Biochemist: What is the starting design, and how does it sit on this bacterial YdhG-like domain-containing protein?

Target: MAENKTRANDASVRAYLDAIPDAARRQDCEAIVAMMSRVTGAPPVMWGGSIVGFDSYHYKYASGREGDAPLAGFSSRKGDISIYLSCEVPPTDALRERLGRHKMGKACLYVRRLEDVDQQVLEQLVAEAAAATRARYGR

Starting binder: VLVFSASEYMDIAFNSDIDVDEFFDRSREVDYYEDGDGERYERAERELQRLIRRALDYLEALQ

Predicted starting complex, target first:
């Protein structure tokens, strides 16, 4: 009964997207679903109640602790969209300089609207993070 | 000590018992306010640390 963990589940991604009240935000999220599915080769899957993930990887720390995380993912949040990148490889300065308006956090990229960024650069950034994660964890 | 790497961030977010929405919301506030709003940063950082400690306690109990 691990009821509080954020895990891949069978909840409807369509229902999640349809529940987004702002049409521009919903359209941006639908575009991200298409892009991340293309990049990872995996269908969208809900992780918990608010995270749309694509594929997964299993990590194991030197301490012996292990778990699962989505290979790529995003969440529609108040104010912007959080794009969850692999923790293992940060985006390069060159890609970030070409991306457009964004905020980079520790493990997330924050984008208010997709029209604010070069979407081909965003796709490359996600693809590079996913590829690095796969190389690190043997996927 | 606390979340210093993105991999520890993912462990806390996806494999502990905390409210993942609250965790990501506080993380966003820390990321956005780090450079400019000391009071909002300090509040968000304090709440984030509370969540991290709860998550680490949970993960340690599983070991």
């Amino acid at each position: 009964m691990a009821e509080n963990k954020t895990r891949a589940n069978d909840a409807s991604v369509r229902a999640y997207l349809d529940a987004i009240p702002d049409a521009a935000r919903r359209q941006d999220c639908e575009a991200i679903v298409a892009m991340m599915s293309r990049v990872t080769g995996a269908p969208p899957v809900m992780w918990g109640g608010s995270i749309v993930g694509f594929d997964s990887y299993h990590y194991k720390y030197a301490s012996g602790r292990e778990g699962d995380a989505p290979l790529a993912g995003f969440s529609s949040r108040k104010g912007d969209i959080s794009i969850y990148l692999s923790c293992e490889v940060p985006p390069t300065d060159a890609l970030r300089e070409r991306l457009g308006r964004h905020k980079m956090g520790k493990a997330c990229l924050y984008v208010r609207r997709l029209e604010d960024v070069d979407q081909q650069v965003l796709e490359q950034l996600v693809a590079e993070a996913a590829a690095a994660t796969r190389a690190r964890y043997g996927r | 000590v606390l979340v210093f790497s993105a991999s520890e961030y993912m462990d806390i977010a996806f494999n502990s018992d905390i409210d993942v929405d609250e965790f990501f919301d506080r993380s966003r506030e820390v990321d956005y306010y780090e450079d400019g709003d000391g009071e909002r940063y300090e509040r968000a950082e304090r709440e984030l640390q509370r969540l991290i400690r709860r998550a680490l306690d949970y993960l340690e109990a599983l070991q």

Structural biologist: All structures and outcomes here are computed predictions, not measurements. This 63-residue minibinder mainly uses two helices. The first lies against target Trp47, Tyr59 and Tyr61, and the second against target Arg77, Asp80, Tyr84 and Tyr110. The third touches only lightly.

Biochemist: The first trial changes binder phenylalanine 24 to arginine and tyrosine 32 to glutamate. Phe24 rests on target Ile51 and Tyr84, while Tyr32 contacts target Asp80, Lys103 and Tyr110. Is predicted binding up, down or flat?

Structural biologist: Down, with no reliable placement of the binder. Replacing two rings with charges probably costs packing, though their effects can't be separated.

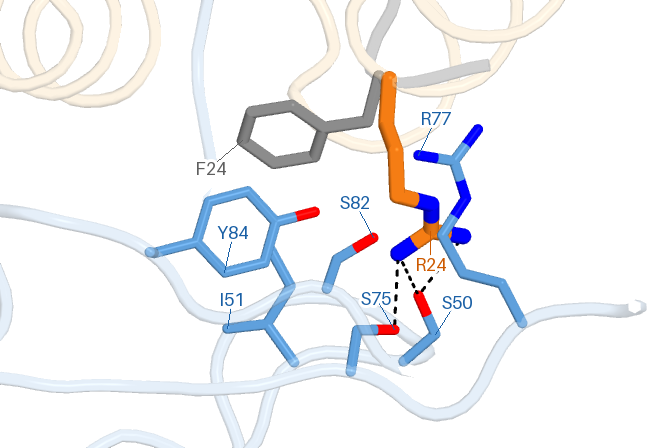
Phenylalanine 24 to arginine, with the old side chain gray, the new orange, and target residues including Ile51 and Tyr84 blue. These views use one predicted model apiece and draw its polar contacts as dashes; the text follows the consensus of the predictions, so the two can differ.

Biochemist: Next come aspartate 25 to proline and tyrosine 32 to tryptophan. Binder Asp25 forms a salt bridge with target Arg77. Is predicted binding diminished?

Structural biologist: Yes, greatly, and the pose is uncertain. Proline removes the charge and may distort helix 2, while tryptophan may crowd its site.

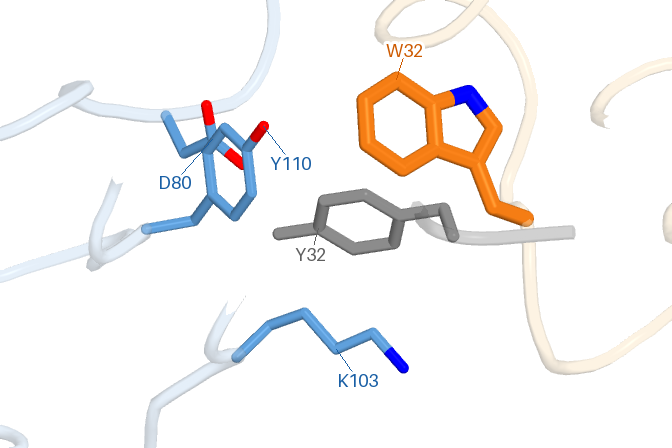
Tyrosine 32 to tryptophan, overlaid on the earlier pose beside target Asp80, Lys103 and Tyr110.

Biochemist: Binder Ala13 makes a backbone hydrogen bond to target Thr6. If the running best acquires alanine 13 to leucine and aspartate 25 to tryptophan, where would modelled binding move?

Structural biologist: Downward, most likely, so the starting design stays. Added bulk or the missing salt bridge could be responsible, but no dependable pose shows which.

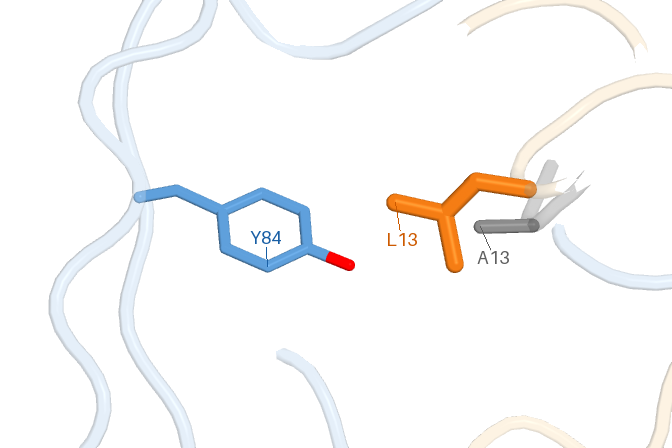
Alanine 13 to leucine, near target Tyr84.

Biochemist: In helix 1, Met10 grazes the target, while Asp11 contacts target Tyr59, Tyr61 and Arg65. Do methionine 10 to tryptophan and aspartate 11 to methionine improve predicted binding?

Structural biologist: No, they're roughly neutral, and neither is kept. Tryptophan packs against target Pro70 and Tyr84 through Ser86, perhaps offsetting the loss of aspartate's hydrogen bond and salt bridge.

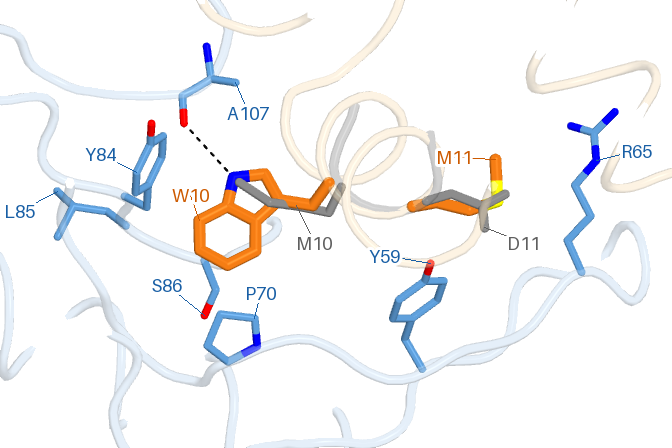
Methionine 10 to tryptophan and aspartate 11 to methionine, with target Tyr59, Arg65, Pro70 and Tyr84.

Biochemist: Leu62, in helix 3, has no lasting target contact. Might leucine 62 to glutamine make a weaker binder?

Structural biologist: Not weaker, just equivalent in the prediction. Glutamine finds no steady partner either, and leucine stays.

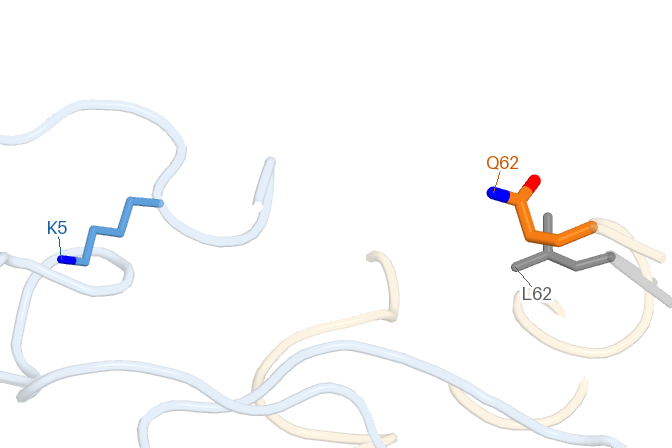
Leucine 62 to glutamine, with target Lys5.

Biochemist: Asp31, in helix 2, hydrogen-bonds to target Lys103 and Tyr110 and rests on Gly105. In what direction, if any, would aspartate 31 to phenylalanine move binding?

Structural biologist: Predicted binding stays put, so aspartate remains. The ring keeps only the Gly105 contact, but binder Phe4 and Tyr9 now reach target Lys106, possibly compensating.

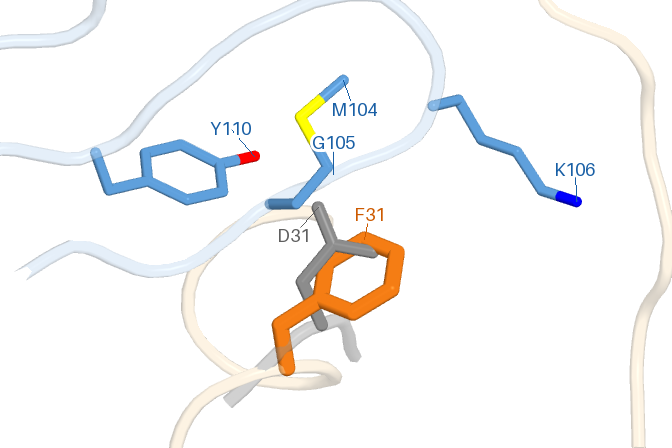
Aspartate 31 to phenylalanine, with target Gly105, Lys106 and Tyr110.

Biochemist: Now phenylalanine 14 to valine and valine 20 to glutamine. Both old residues touch target Thr6, and the ring also meets Trp47, Ile51 and Pro70. Up, down or flat?

Structural biologist: Up, by prediction, making this the running best. Val14 still touches target Trp47, while Gln20 hydrogen-bonds to the target backbone at Trp47, Gly49 and Ser50. Binder Met10 also settles against target Pro70 and Tyr84. An amide can both donate and accept hydrogen bonds, which plausibly suits exposed backbone, though neither mutation is tested alone.

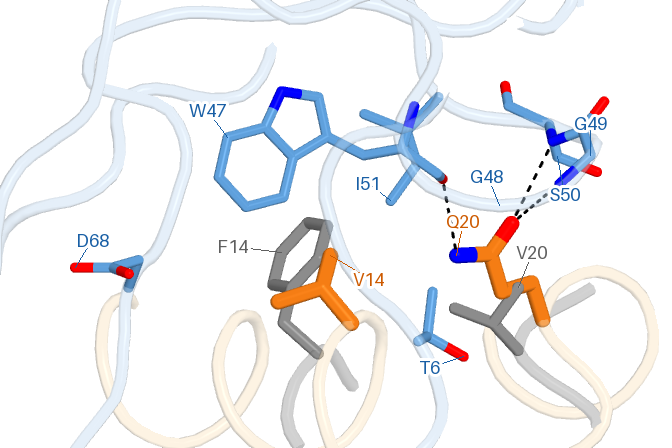
Phenylalanine 14 to valine and valine 20 to glutamine, with target Thr6 and Trp47 through Ile51.

Biochemist: Binder Ala13 now only brushes target Thr6 and Ile51, as binder Tyr58 does target Glu3 and Lys5. Is binding diminished by alanine 13 to valine with tyrosine 58 to isoleucine?

Structural biologist: Yes, predicted binding is diminished. Val13 gains packing on target Ile51 while binder Gln20 loses it, hinting at competition for space. Ile58 has no stable contact, but could contribute too.

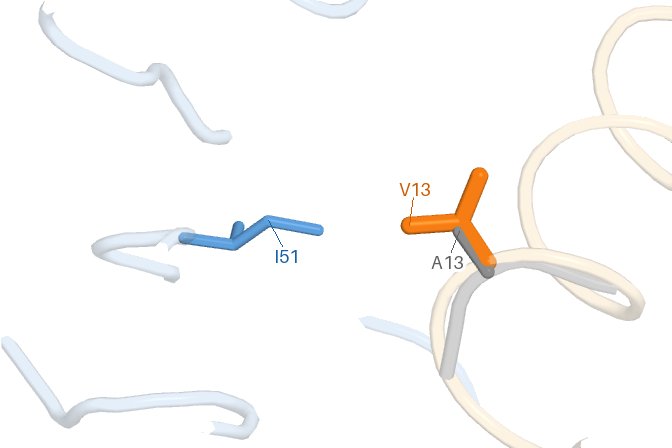
Alanine 13 to valine, beside target Ile51.

Biochemist: Binder Asn15 hydrogen-bonds to target Asn4, Tyr59 and the Asp68 backbone, and binder Phe24 retains its packing. With asparagine 15 to glutamine and phenylalanine 24 to asparagine, where would modelled binding go?

Structural biologist: Steeply downward, most likely, with no trustworthy pose. The longer amide may overshoot its partners, and asparagine is probably a poor substitute for a ring.

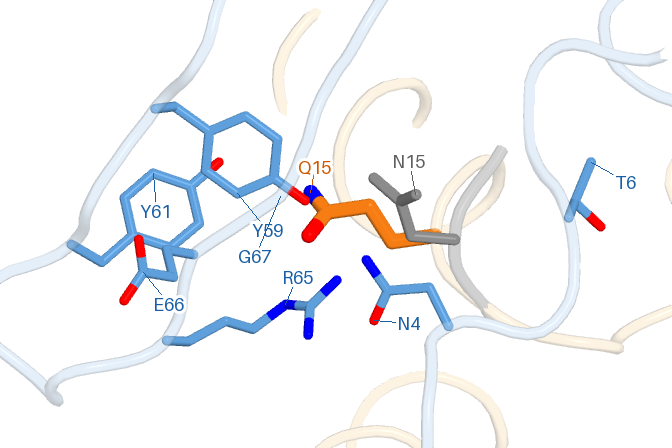
Asparagine 15 to glutamine, overlaid on the earlier pose near target Asn4 and Tyr59.

Biochemist: Binder Asp31 now also bonds to the backbone of target Lys106. Does aspartate 31 to methionine improve predicted binding?

Structural biologist: No, it makes it far worse. Methionine touches target Tyr110 without the hydrogen bonds, and binder Tyr32 loses its packing there. Yet phenylalanine was tolerated in the earlier design, so lost hydrogen bonds alone don't explain it.

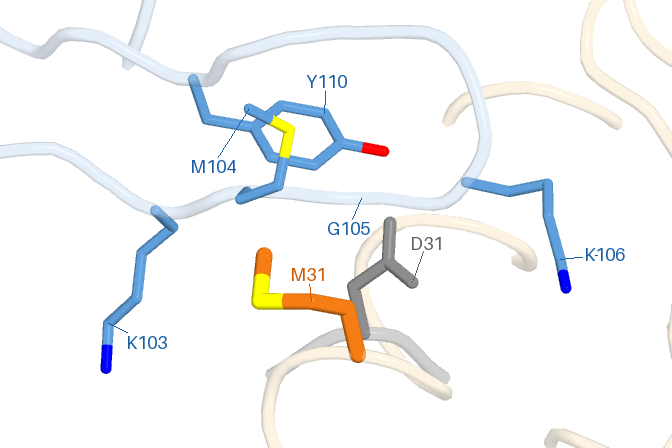
Aspartate 31 to methionine, with target Lys103, Lys106 and Tyr110.

Biochemist: Val3, in a binder loop, has no regular partner, and Ser27, in helix 2, skims target Tyr110. Might valine 3 to histidine with serine 27 to leucine weaken binding?

Structural biologist: It's predicted to be stronger, in fact, and both carry forward. Leu27 packs against target Lys106, whose long hydrocarbon stem can suit leucine, and binder Ser7 gains a hydrogen bond to target Glu88. His3 stays unengaged, so leucine is the likelier contributor, though that is unproven.

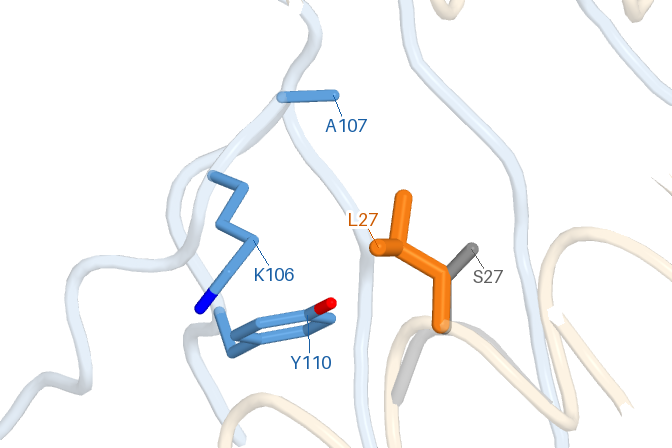
Serine 27 to leucine, with target Lys106, Ala107 and Tyr110.

Biochemist: Binder Gln20 holds the target backbone, and binder Leu59 leans on target Arg65. Which way, if any, would glutamine 20 to phenylalanine and leucine 59 to aspartate move predicted binding?

Structural biologist: Downward. Phe20 meets target Thr6, Ile51 and Tyr84, and Asp59 still touches Arg65, but binder Asp11 loses its salt bridge there. The new packing apparently doesn't repay the lost polar contacts.

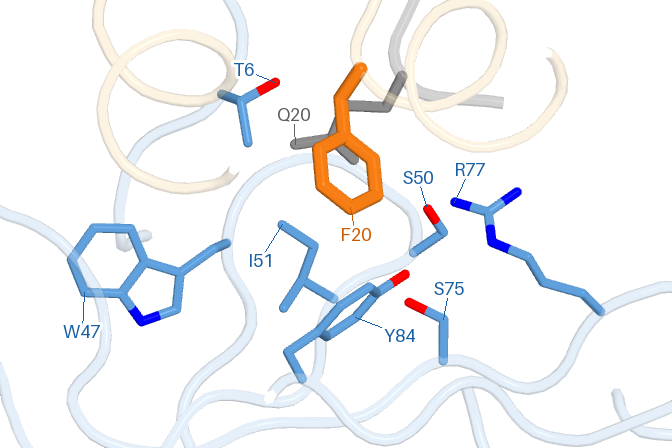
Glutamine 20 to phenylalanine, with target Thr6, Ile51 and Tyr84.

Biochemist: Take glutamine 20 to aspartate with aspartate 21 to proline. Binder Asp21 bonds to target Ser50 and pairs with Arg77. Is expected binding up, down or flat?

Structural biologist: Down. Asp20 bonds to target Gly49 and Ser50 but not Trp47, perhaps because its side chain cannot donate a hydrogen bond. Pro21 keeps a backbone bond to Arg77 but gives up the salt bridge. Either loss could matter.

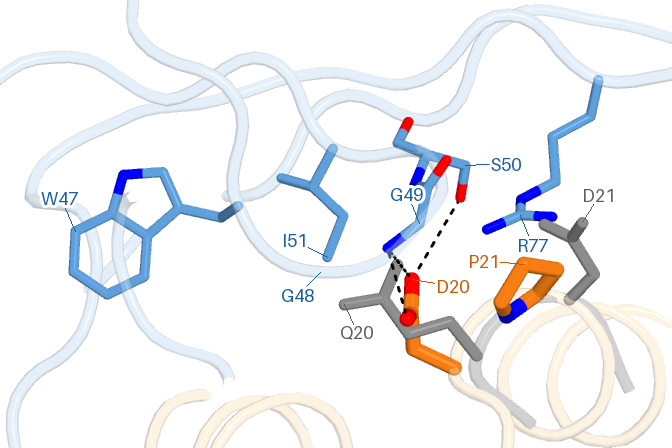
Glutamine 20 to aspartate and aspartate 21 to proline, with target Trp47, Gly49, Ser50 and Arg77.

Biochemist: Binder Asp11 hydrogen-bonds to target Tyr59 and pairs with Arg65. Does aspartate 11 to histidine diminish predicted binding?

Structural biologist: No, it's enhanced, giving a new running best. His11 lies against target Tyr59 and hydrogen-bonds to Tyr57 and Tyr61, while binder Phe24 gains contact with target Cys108. Engaging this tyrosine cluster seems worth more than the salt bridge.

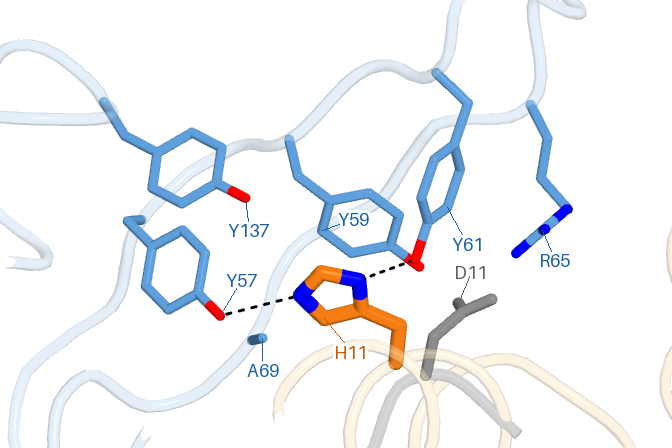
Aspartate 11 to histidine, with target Tyr57, Tyr59, Tyr61 and Arg65.

Biochemist: Val1, at the binder's tip, makes no persistent contact. If the running best acquires valine 1 to glutamine, where would modelled binding move?

Structural biologist: Probably nowhere. Glutamine doesn't engage the target either, and it isn't kept.

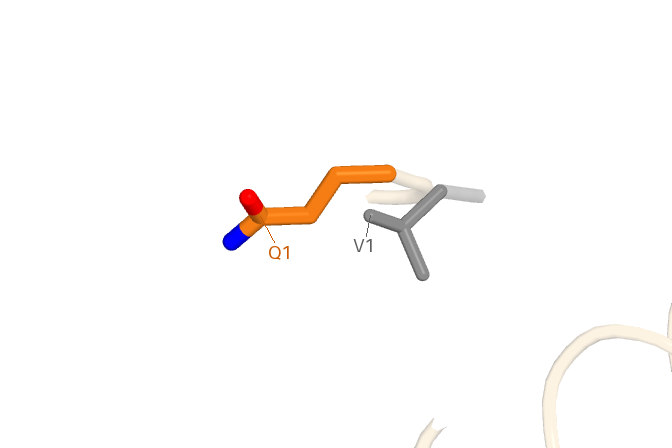
Valine 1 to glutamine, with no target residue near enough to draw.

Biochemist: Binder Ser5 lightly touches target Glu88, while binder Arg28 pairs with target Asp80 and rests on Tyr110. Do serine 5 to aspartate and arginine 28 to lysine improve predicted binding?

Structural biologist: No, they're roughly neutral and aren't adopted. Lys28 preserves both contacts and bonds to the backbone of target Lys78. Asp5 puts a like charge near Glu88, so the effects may cancel, or both may be small.

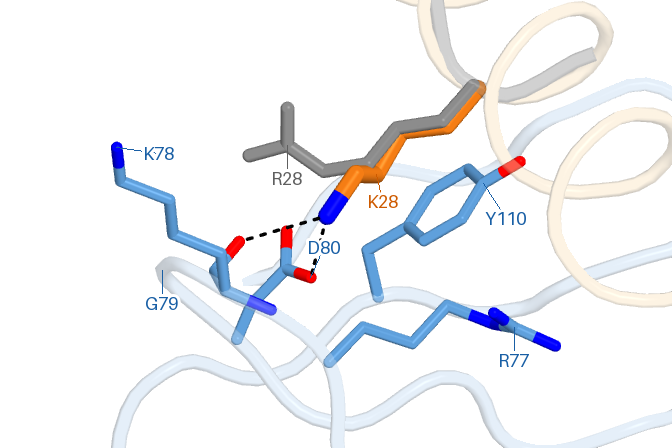
Arginine 28 to lysine, with target Lys78, Asp80 and Tyr110.

Biochemist: Binder His11 sits among the target tyrosines, while Ser16, in a binder loop, lacks a steady partner. Might histidine 11 to methionine with serine 16 to glutamate make a weaker binder?

Structural biologist: Yes, far weaker in the prediction. Met11 packs against target Tyr59 and Tyr61, and Glu16 pairs with target Arg65. But histidine's hydrogen bonds disappear, as does binder Asn15's bond to Tyr59, which may outweigh those gains. The earlier, neutral methionine replaced aspartate and had a new tryptophan alongside.

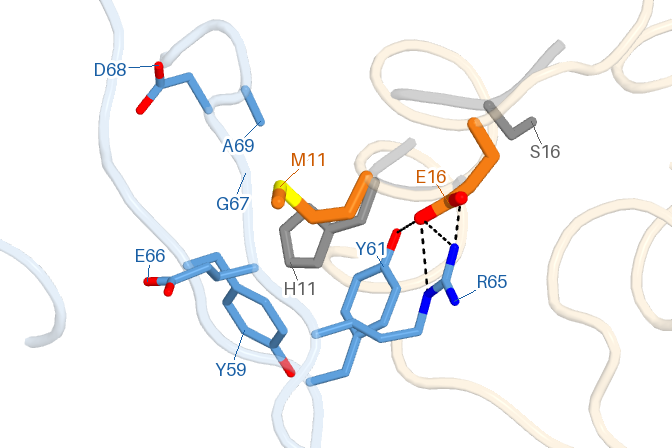
Histidine 11 to methionine and serine 16 to glutamate, with target Tyr59, Tyr61 and Arg65.

Biochemist: Binder Phe24 now lies against target Arg77, Tyr84 and Cys108, and binder Arg28 still pairs with target Asp80. In what direction would phenylalanine 24 to tyrosine and arginine 28 to lysine move predicted binding?

Structural biologist: Neither way, so the running best stands. Tyrosine keeps the ring's contacts and lysine keeps the salt bridge, suggesting that these positions need a type of chemistry more than one exact residue.

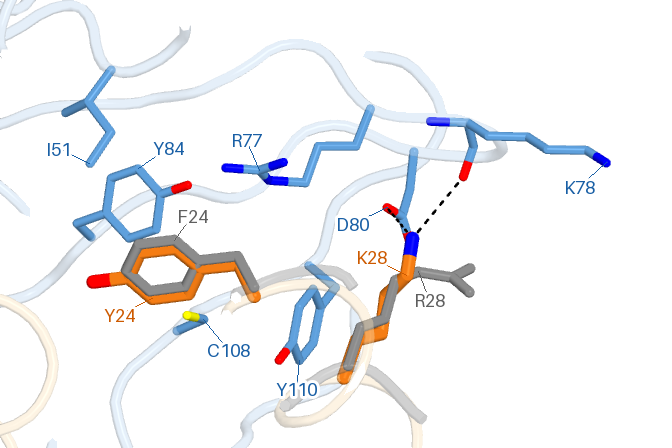
Phenylalanine 24 to tyrosine and arginine 28 to lysine, with target Arg77, Asp80, Tyr84 and Cys108.

Biochemist: And histidine 11 to glutamate, replacing the ring that bonds to target Tyr57 and Tyr61: up, down or flat?

Structural biologist: Flat, as modelled, and histidine stays. Glutamate bonds to the same tyrosines and also packs against target Tyr59. Like histidine, it reaches farther than aspartate, so reach and hydrogen bonding seem to matter more than charge.

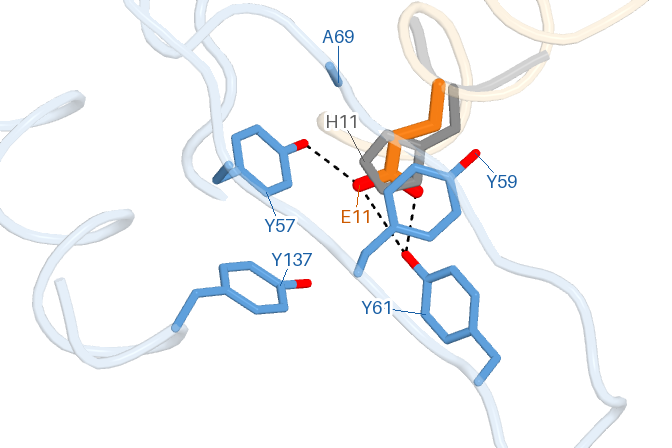
Histidine 11 to glutamate, with target Tyr57, Tyr59 and Tyr61.

Biochemist: Which design comes out best overall?

Structural biologist: The one combining valine 3 to histidine, aspartate 11 to histidine, phenylalanine 14 to valine, valine 20 to glutamine and serine 27 to leucine. Its predicted binding is far better than the starting design's, and its interface is confidently modelled.

Final binder: VLHFSASEYMHIAVNSDIDQDEFFDRLREVDYYEDGDGERYERAERELQRLIRRALDYLEALQ

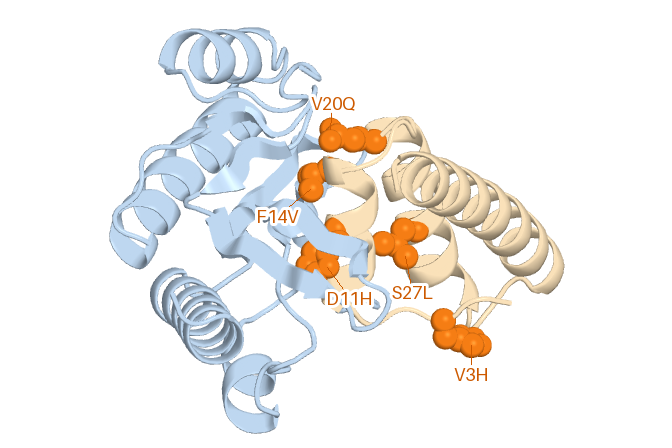
The final complex, with the target pale blue, the binder pale orange and the changed side chains as orange spheres.

Biochemist: So what does this target want from a binder?

Structural biologist: On helix 1, the predictions favor histidine or glutamate at position 11, hydrogen-bonding to target Tyr57 and Tyr61. Around it, binder Met10 and Val14 supply hydrophobic packing, and Asn15 bonds to target Tyr59 and the Asp68 backbone.

On helix 2, they favor glutamine at 20 for the backbone around target Trp47, an aromatic ring at 24 against target Tyr84, and probably leucine at 27 against target Lys106. The charges are complementary: aspartates at 21 and 25 face target Arg77, and arginine or lysine at 28 faces target Asp80. Binder Asp31 and Tyr32 hold the patch around target Tyr110.

They disfavor methionine at 31. On the less certain evidence of paired mutations, they also disfavor prolines in helix 2, larger residues at 13, losing the ring at 24, and trading the hydrogen bonds of His11 or Gln20 for hydrophobic bulk. Mutations at the unengaged positions 1 and 62 make little predicted difference.